Design review: a minibinder against a HicB family antitoxin

The surface this binder covers is a shallow, mixed patch made of two β-strands, one helix and the loop that leads into that helix. It belongs to a HicB family antitoxin of a type II toxin-antitoxin system from Gammaproteobacteria.

Target sequence: MYFSVGIETPNDDTEAYSLVVPALCIGSYRCYSAADTENDIAAMATEAIQLMLETMKEDGFPVAELRDSGKLTYRQLADYQDCDNWLLLHVDVSAFMN

The strands supply Y2, S4, W86, L87, L88 and H90, the helix supplies K71, L72, T73 and Q76, and the loop supplies R67, D68, S69 and G70. The patch is greasy at Y2, L72 and L88, and positively charged at R67 and K71.

The binder is an 82-residue helical protein that meets this patch with its first two helices.

Starting binder sequence: NKPKSIQEVQDIADIIALIVAGGDPELLKEYPALANDKFDEIYKAVNSGKAAEELEKIFKDMLKDKGVSDEKIKEAIEKALQ

Here is the predicted structure of the unmutated complex.
């Protein structure tokens, strides 16, 4: 499955990149992460997505029904206005399906 | 030539969606999600050596009941691949 990852670039080097995965911010679920460097973003987002998908599987959530609406939709939403960049990231969800 | 990246292919798909929607916010809301569901096919089409022809097949099928003409789809694809 392809996930949109919203990225907020830090103002200085003492702060981390803030990451959000809107397709996993559904119901009571929230998927956030952080990365110390730009090069760490993909790995940190992948780990956060996999941890959330594991929790969803344990809860019996229908992971096969997850959908990503794309960055054109998400960047218009107030919750994601602070994201200054977006990454499309592939994560295999088959292991997390019930 | 180097294959287009996932991000480059997403940008092509987004340009197609923007042109096809023609400023209609309801169409623009719907089309990005449809393109995401078909992303593997779109990625292969862009990198196939017959990008325009393959993309026309994908987008014509995806948009067949959305009130978008084949001519508009073809125009959007040609502009996105420039």

In the starting model, binder helix 1 sets I6 and Q10 against L88, with D11 in a salt bridge to K71. Binder helix 2 places F39 on Y2 and L88, D40 on Y2, and N36 by D68. Every structure and every verdict below is computed; nobody has measured an affinity. Each round changes the reference, meaning the best design so far, and a substitution is kept only if the prediction improves.

1. Round 1 makes the substitution Q to M at position 7, in binder helix 1. The sequence containing it is predicted to bind the target more loosely, so the reference keeps Q7. Q7 lies on target L87, and its side chain hydrogen-bonds to the backbone of L88. The model gives no trustworthy placement for M7, but methionine cannot replace an amide's hydrogen bond, which probably contributes.

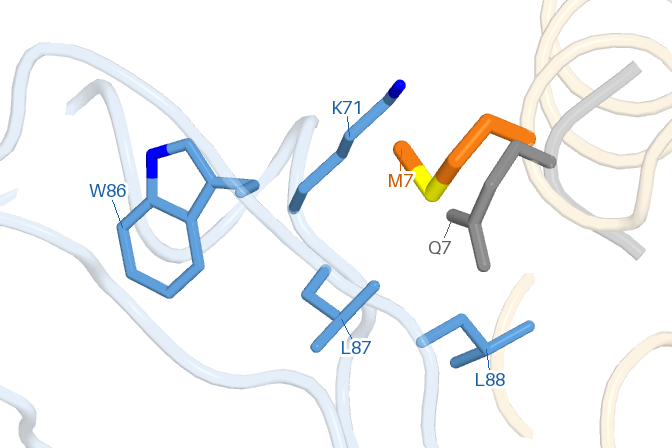
Q to M at position 7, with the old side chain in gray, the new one in orange and target residues K71, W86, L87 and L88 in blue. Each close-up shows one of several predicted models, with close polar atoms joined by dashes; a bond that most other predictions lack is treated as absent in the text.

2. Round 2 makes the substitution P to S at position 32, in binder helix 2. With it, predicted binding comes out far stronger than for the reference, and S32 is carried forward. P32 rests on target L72; S32 makes only slight contact with D68, S69, G70 and T73. Nearby, L28 now reaches L72 and K29 reaches T73, while L18 leaves L72. The smaller serine may let the helix settle closer to the target.

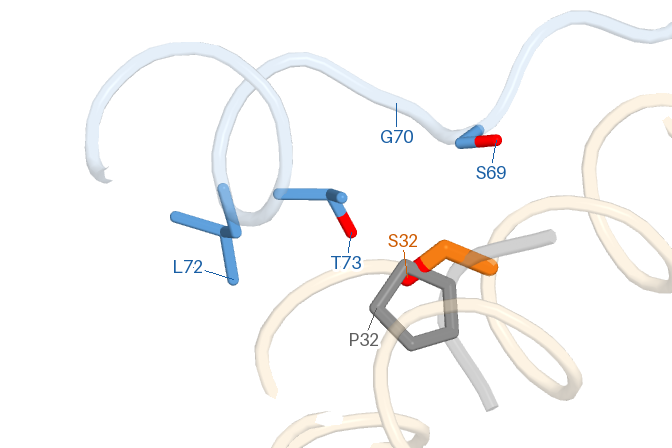
P to S at position 32, beside target residues S69, G70, L72 and T73.

3. Round 3 makes the substitution F to V at position 39, in binder helix 2. With V39, the binder is predicted to grip the target far worse, and F39 stays. F39 covers both Y2 and L88 of the target, whereas V39 touches only Y2. I6 also loses L88, and D14 loses its salt bridge with K71. Valine is probably too small, and lacks the aromatic ring, to fill this greasy spot.

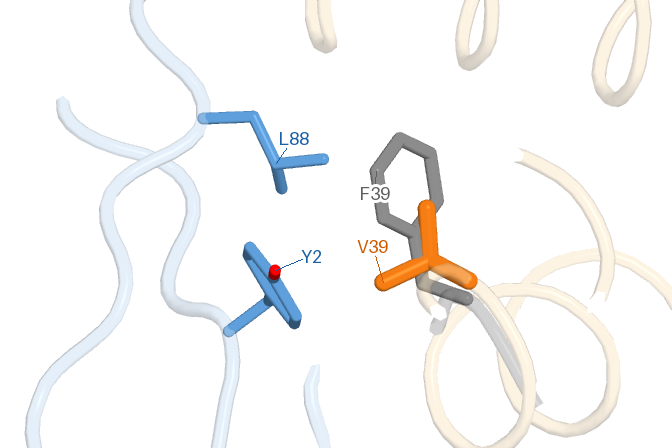
F to V at position 39, beside target residues Y2 and L88.

4. Round 4 makes the substitution D to E at position 14, in binder helix 1. Entry note: the E14 variant is predicted to bind about as tightly as the reference, which stays unchanged. D14 forms a salt bridge with target K71 and lies against L72. E14 gives up the salt bridge but keeps L72, adds G70, and hydrogen-bonds through its side chain to the backbone of K71 and L72. These new contacts plausibly offset the lost one.

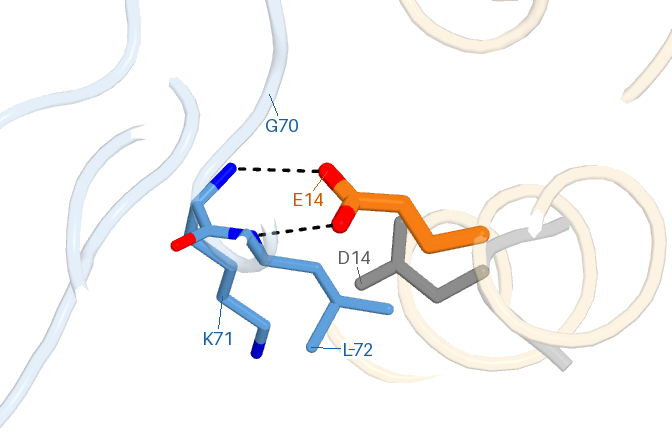
D to E at position 14, beside target residues G70, K71 and L72.

5. Round 5 makes the substitution Q to E at position 10, in binder helix 1. Swapping in E10 is predicted to leave a much weaker binder, so Q10 stays. Q10 hydrogen-bonds to target K71 and touches L88. E10 keeps both neighbors and gains a salt bridge with K71, but D14 loses its own. One more acid beside D11 and D14 probably competes for the same lysine rather than adding to the grip.

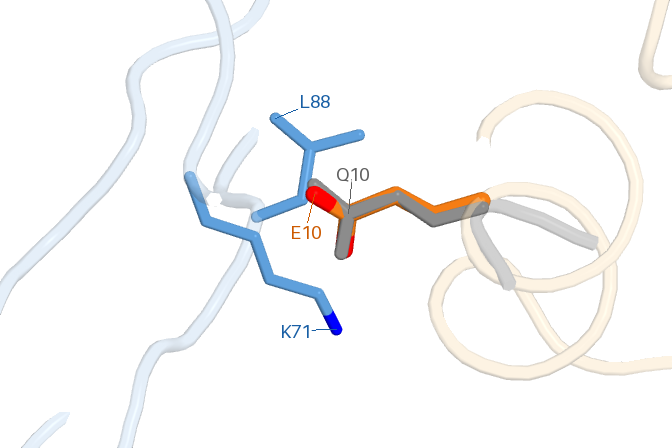
Q to E at position 10, beside target residues K71 and L88.

6. Round 6 makes the substitution E to Y at position 30, in binder helix 2. The sequence containing Y30 is predicted to bind far more loosely, and E30 stays. E30 only grazes target R67, yet Y30 finds no lasting contact at all, and the neighboring D37 loses its salt bridge with R67. Removing a negative charge near this arginine is a likely part of the cost.

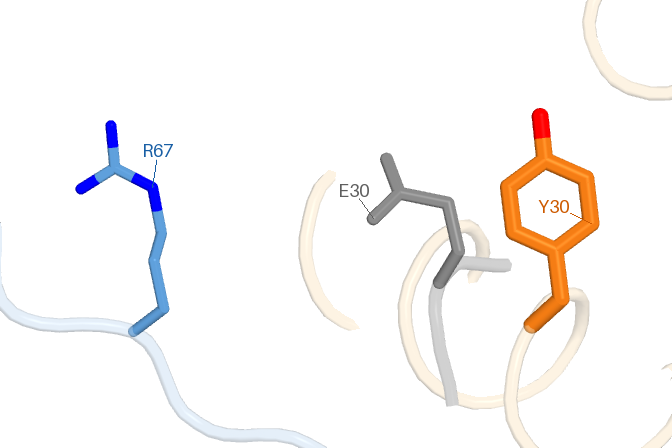
E to Y at position 30, beside target residue R67.

7. Round 7 makes the substitution I to P at position 6, in binder helix 1. With P6, predicted binding comes out far weaker than for the reference, which keeps I6. I6 sits against target L88; P6 holds no stable contact, and Q7 next door loses its hydrogen bond to the backbone of L88. K29 gains S69, which does not make up for it. Proline is stiff and fits poorly within a helix, which may disturb both positions.

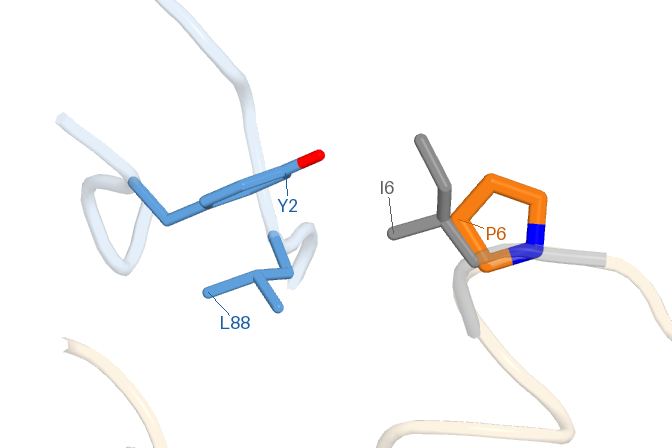
I to P at position 6, beside target residues Y2 and L88.

8. Round 8 makes the substitution S to T at position 32, in binder helix 2. With T32, the binder is predicted to grip the target far worse, and S32 stays. T32 actually gains a side-chain hydrogen bond to the backbone of target S69, and L18 regains L72, but D14 loses its salt bridge with K71. The contacts do not fully explain so large a drop; the extra bulk of threonine may be unwelcome here.

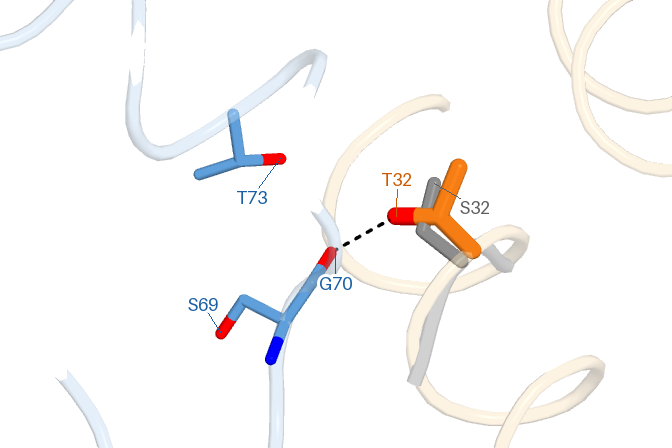
S to T at position 32, beside target residues S69, G70 and T73.

9. Round 9 makes the substitution Q to I at position 7, in binder helix 1. Entry note: the I7 variant is predicted to bind far less tightly than the reference, so Q7 remains. The contact with target L87 and the hydrogen bond to the backbone of L88 both vanish, and I7 settles on nothing. As with methionine, a purely greasy side chain probably cannot satisfy the strand's polar backbone.

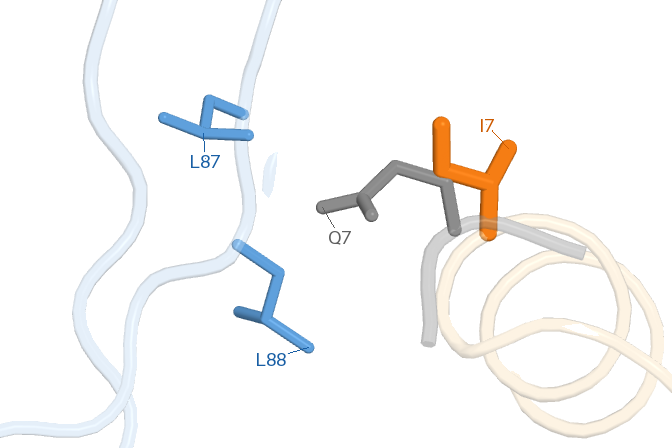
Q to I at position 7, beside target residues L87 and L88.

10. Round 10 makes the substitution N to S at position 36, in binder helix 2. Swapping in S36 is predicted to leave a much weaker binder, and N36 stays. N36 hydrogen-bonds to both the side chain and the backbone of target D68; S36 merely brushes that residue. Serine is polar too, but probably too short to do the same work.

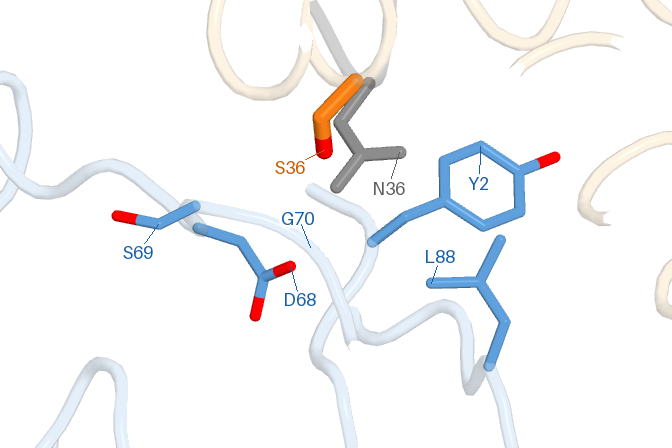
N to S at position 36, beside target residues Y2, D68, S69, G70 and L88.

11. Round 11 makes the substitution E to K at position 30, in binder helix 2. The sequence containing K30 is predicted to bind more loosely, so E30 stays. The light touch on target R67 disappears. Lysine and arginine are both positively charged, so mild repulsion is a reasonable inference, although the neutral Y30 fares worse still and charge cannot be the whole story.

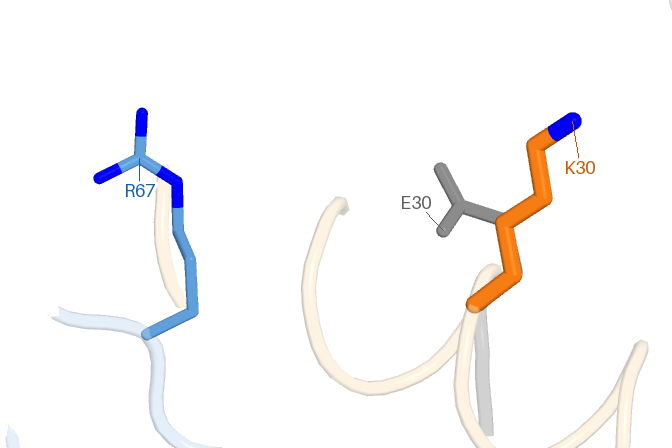
E to K at position 30, beside target residue R67.

12. Round 12 makes the substitution L to A at position 28, in binder helix 2. With A28, predicted binding comes out far weaker than for the reference, which keeps L28. L28 lies against target L72, and A28 scarcely reaches it. K29 and S32 move onto L72 and K29 hydrogen-bonds to Q76, but N36 loses the backbone of D68 and D37 loses R67. Alanine is probably too small to cover the leucine.

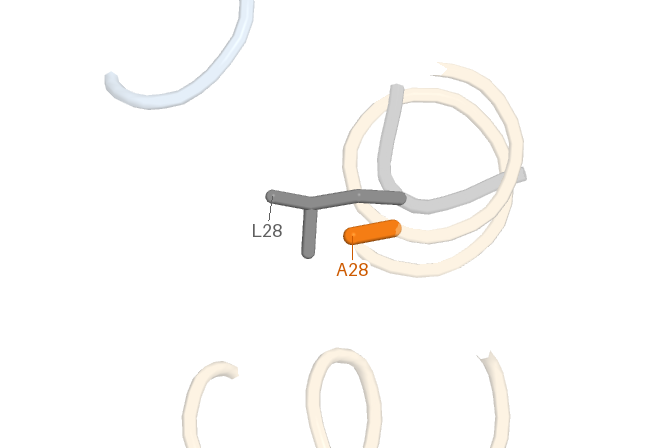
L to A at position 28, with the old binder laid onto the new pose.

13. Round 13 makes two substitutions together in binder helix 2, P to A at position 25 and E to L at position 30. With the pair, the binder is predicted to grip the target far worse, and neither is kept. P25 grazes target Q76 and E30 grazes R67; A25 and L30 hold neither. Losing the acid at 30 fits the earlier rounds, but the share due to each change cannot be separated.

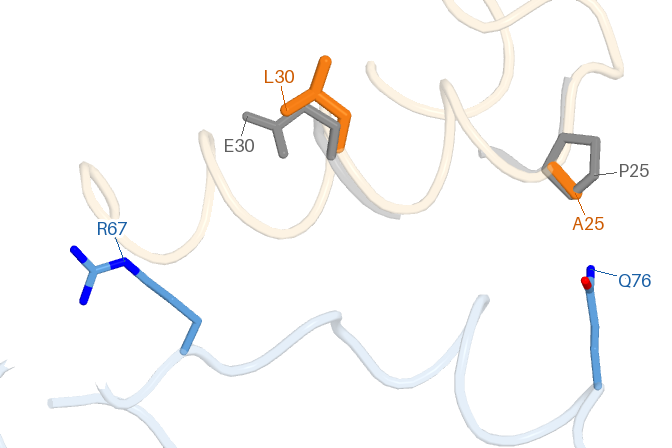
P to A at position 25 and E to L at position 30, beside target residues R67 and Q76.

14. Round 14 makes the substitution D to L at position 40, in binder helix 2. Entry note: the L40 variant is predicted to bind far less tightly than the reference, so D40 stays. D40 hydrogen-bonds to target Y2 and lies against it. In the new model the binder sits differently, with L40 on D59 and F61. Trading a polar partner of Y2 for a greasy side chain probably favors another placement.

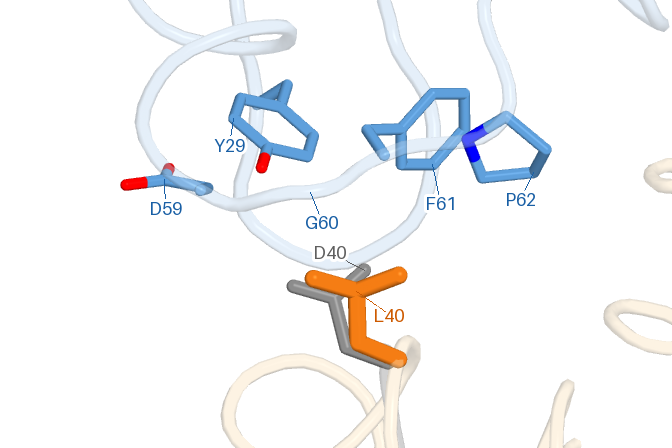
D to L at position 40, with the old binder laid onto the new pose, beside target residues Y29, D59, G60, F61 and P62.

15. Round 15 makes the substitution D to N at position 14, in binder helix 1. Swapping in N14 is predicted to leave a much weaker binder, and D14 stays. N14 still touches target L72 but has no salt bridge with K71. Asparagine is close to aspartate in size and lacks its charge, so a negative charge appears to matter here, in keeping with the tolerated E14.

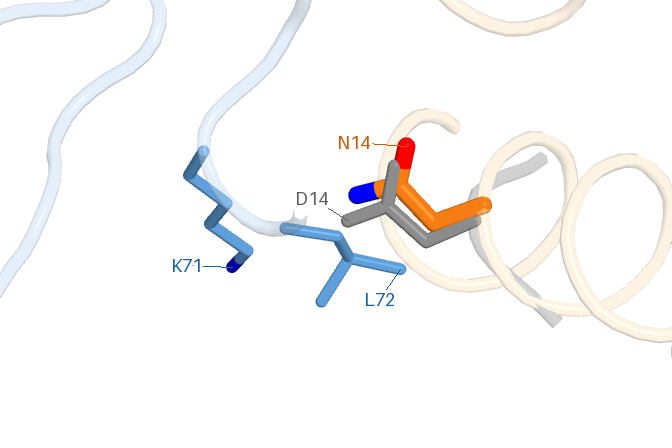
D to N at position 14, beside target residues K71 and L72.

16. Round 16 makes the substitution Q to M at position 10, in binder helix 1. The sequence containing M10 is predicted to bind more loosely, so Q10 stays. M10 still covers target K71 and L88, but the hydrogen bond to K71 is gone, as is D14's salt bridge with the same lysine. Methionine matches the reach but not the polarity, which is the likely shortfall.

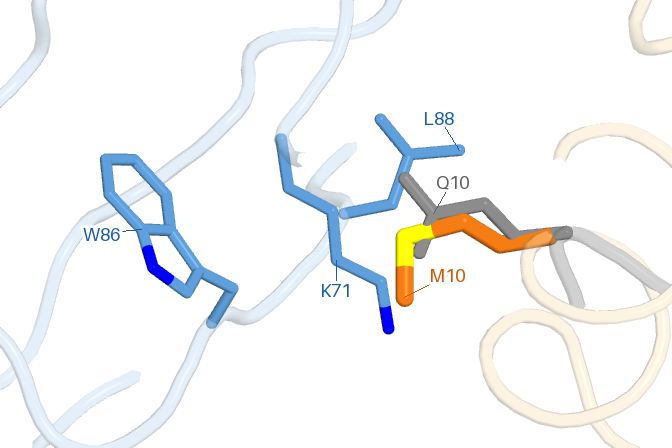
Q to M at position 10, beside target residues K71, W86 and L88.

17. Round 17 makes the substitution A to E at position 33, in binder helix 2. With E33, predicted binding comes out stronger than for the reference, and E33 is carried forward. A33 only skims target R67, D68 and S69. E33 lies against R67 and S69 and hydrogen-bonds to S69, while K29 also gains S69. A longer, negatively charged side chain plausibly suits a spot beside an arginine.

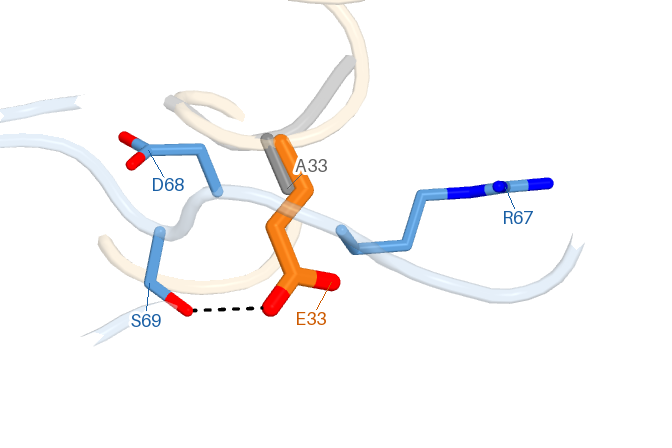
A to E at position 33, beside target residues R67, D68 and S69.

18. Round 18 makes the substitution I to L at position 6, in binder helix 1. With L6, the binder is predicted to grip the target about the same, and the reference keeps I6. I6 touches target Y2 and L88; L6 keeps only Y2. Meanwhile N36 swaps its hydrogen bonds to D68 for one to the backbone of Y2. The two greasy side chains are similar in size, which may be why little changes.

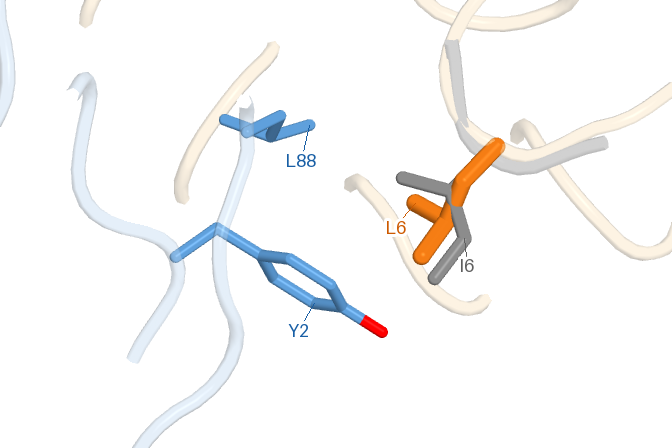
I to L at position 6, beside target residues Y2 and L88.

19. Round 19 makes two substitutions together in binder helix 1, I to L at position 6 and Q to N at position 7. Entry note: the L6 and N7 variant is predicted to bind more tightly than the reference, and both are carried forward. L6 covers target Y2 and L88, and N7 hydrogen-bonds to the backbone of W86 and L88 while touching L87. N36 again turns from D68 to the backbone of Y2. As L6 alone changes little, N7 probably matters, at least beside L6; it is untested alone.

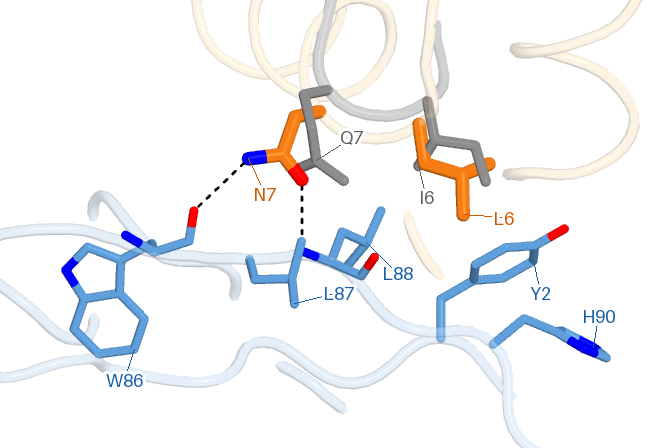
I to L at position 6 and Q to N at position 7, beside target residues Y2, W86, L87, L88 and H90.

The best design overall is this last one, predicted to bind far more strongly than the start. It carries L6, N7, S32 and E33.

Final binder sequence: NKPKSLNEVQDIADIIALIVAGGDPELLKEYSELANDKFDEIYKAVNSGKAAEELEKIFKDMLKDKGVSDEKIKEAIEKALQ

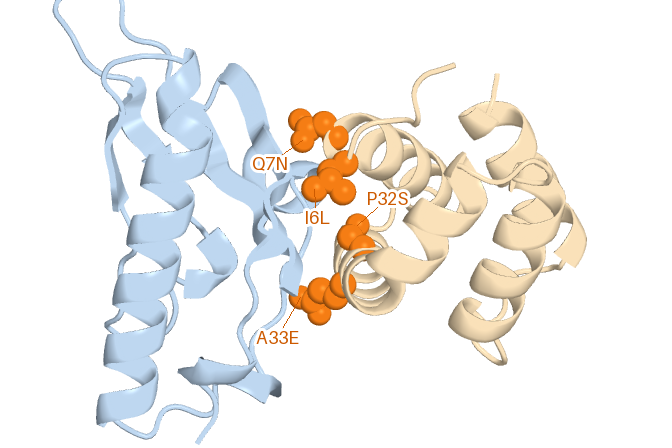
The whole final complex, with the target in pale blue, the binder in pale orange and the side chains that differ from the start as orange spheres.

What this target wants from a binder, as far as the predictions favor anything, is a greasy core with carefully placed polar groups around it. Over Y2 and L88, they favor a phenylalanine at 39 and a leucine or isoleucine at 6, and they disfavor valine at 39 and proline at 6. Over L72, they favor leucine at 28 rather than alanine.

Beside the strand, position 7 wants a side-chain amide that can reach the backbone of L88; methionine and isoleucine both fare badly, and asparagine is favored only as tested with L6. Around K71, position 14 wants an acid, while position 10 wants neutral, polar glutamine, since glutamate and methionine both lose ground. D11 also pairs with K71 but is never varied.

Near R67, the predictions favor glutamate at 33 and keeping it at 30, though the evidence against leucine at 30 is tied to a second change. Position 32 favors small serine over proline or threonine. N36 and D40 look best kept as polar partners, N36 for D68 or the backbone of Y2, and D40 for Y2 itself. The things to avoid are greasy replacements at these polar positions and shortened side chains over the greasy core.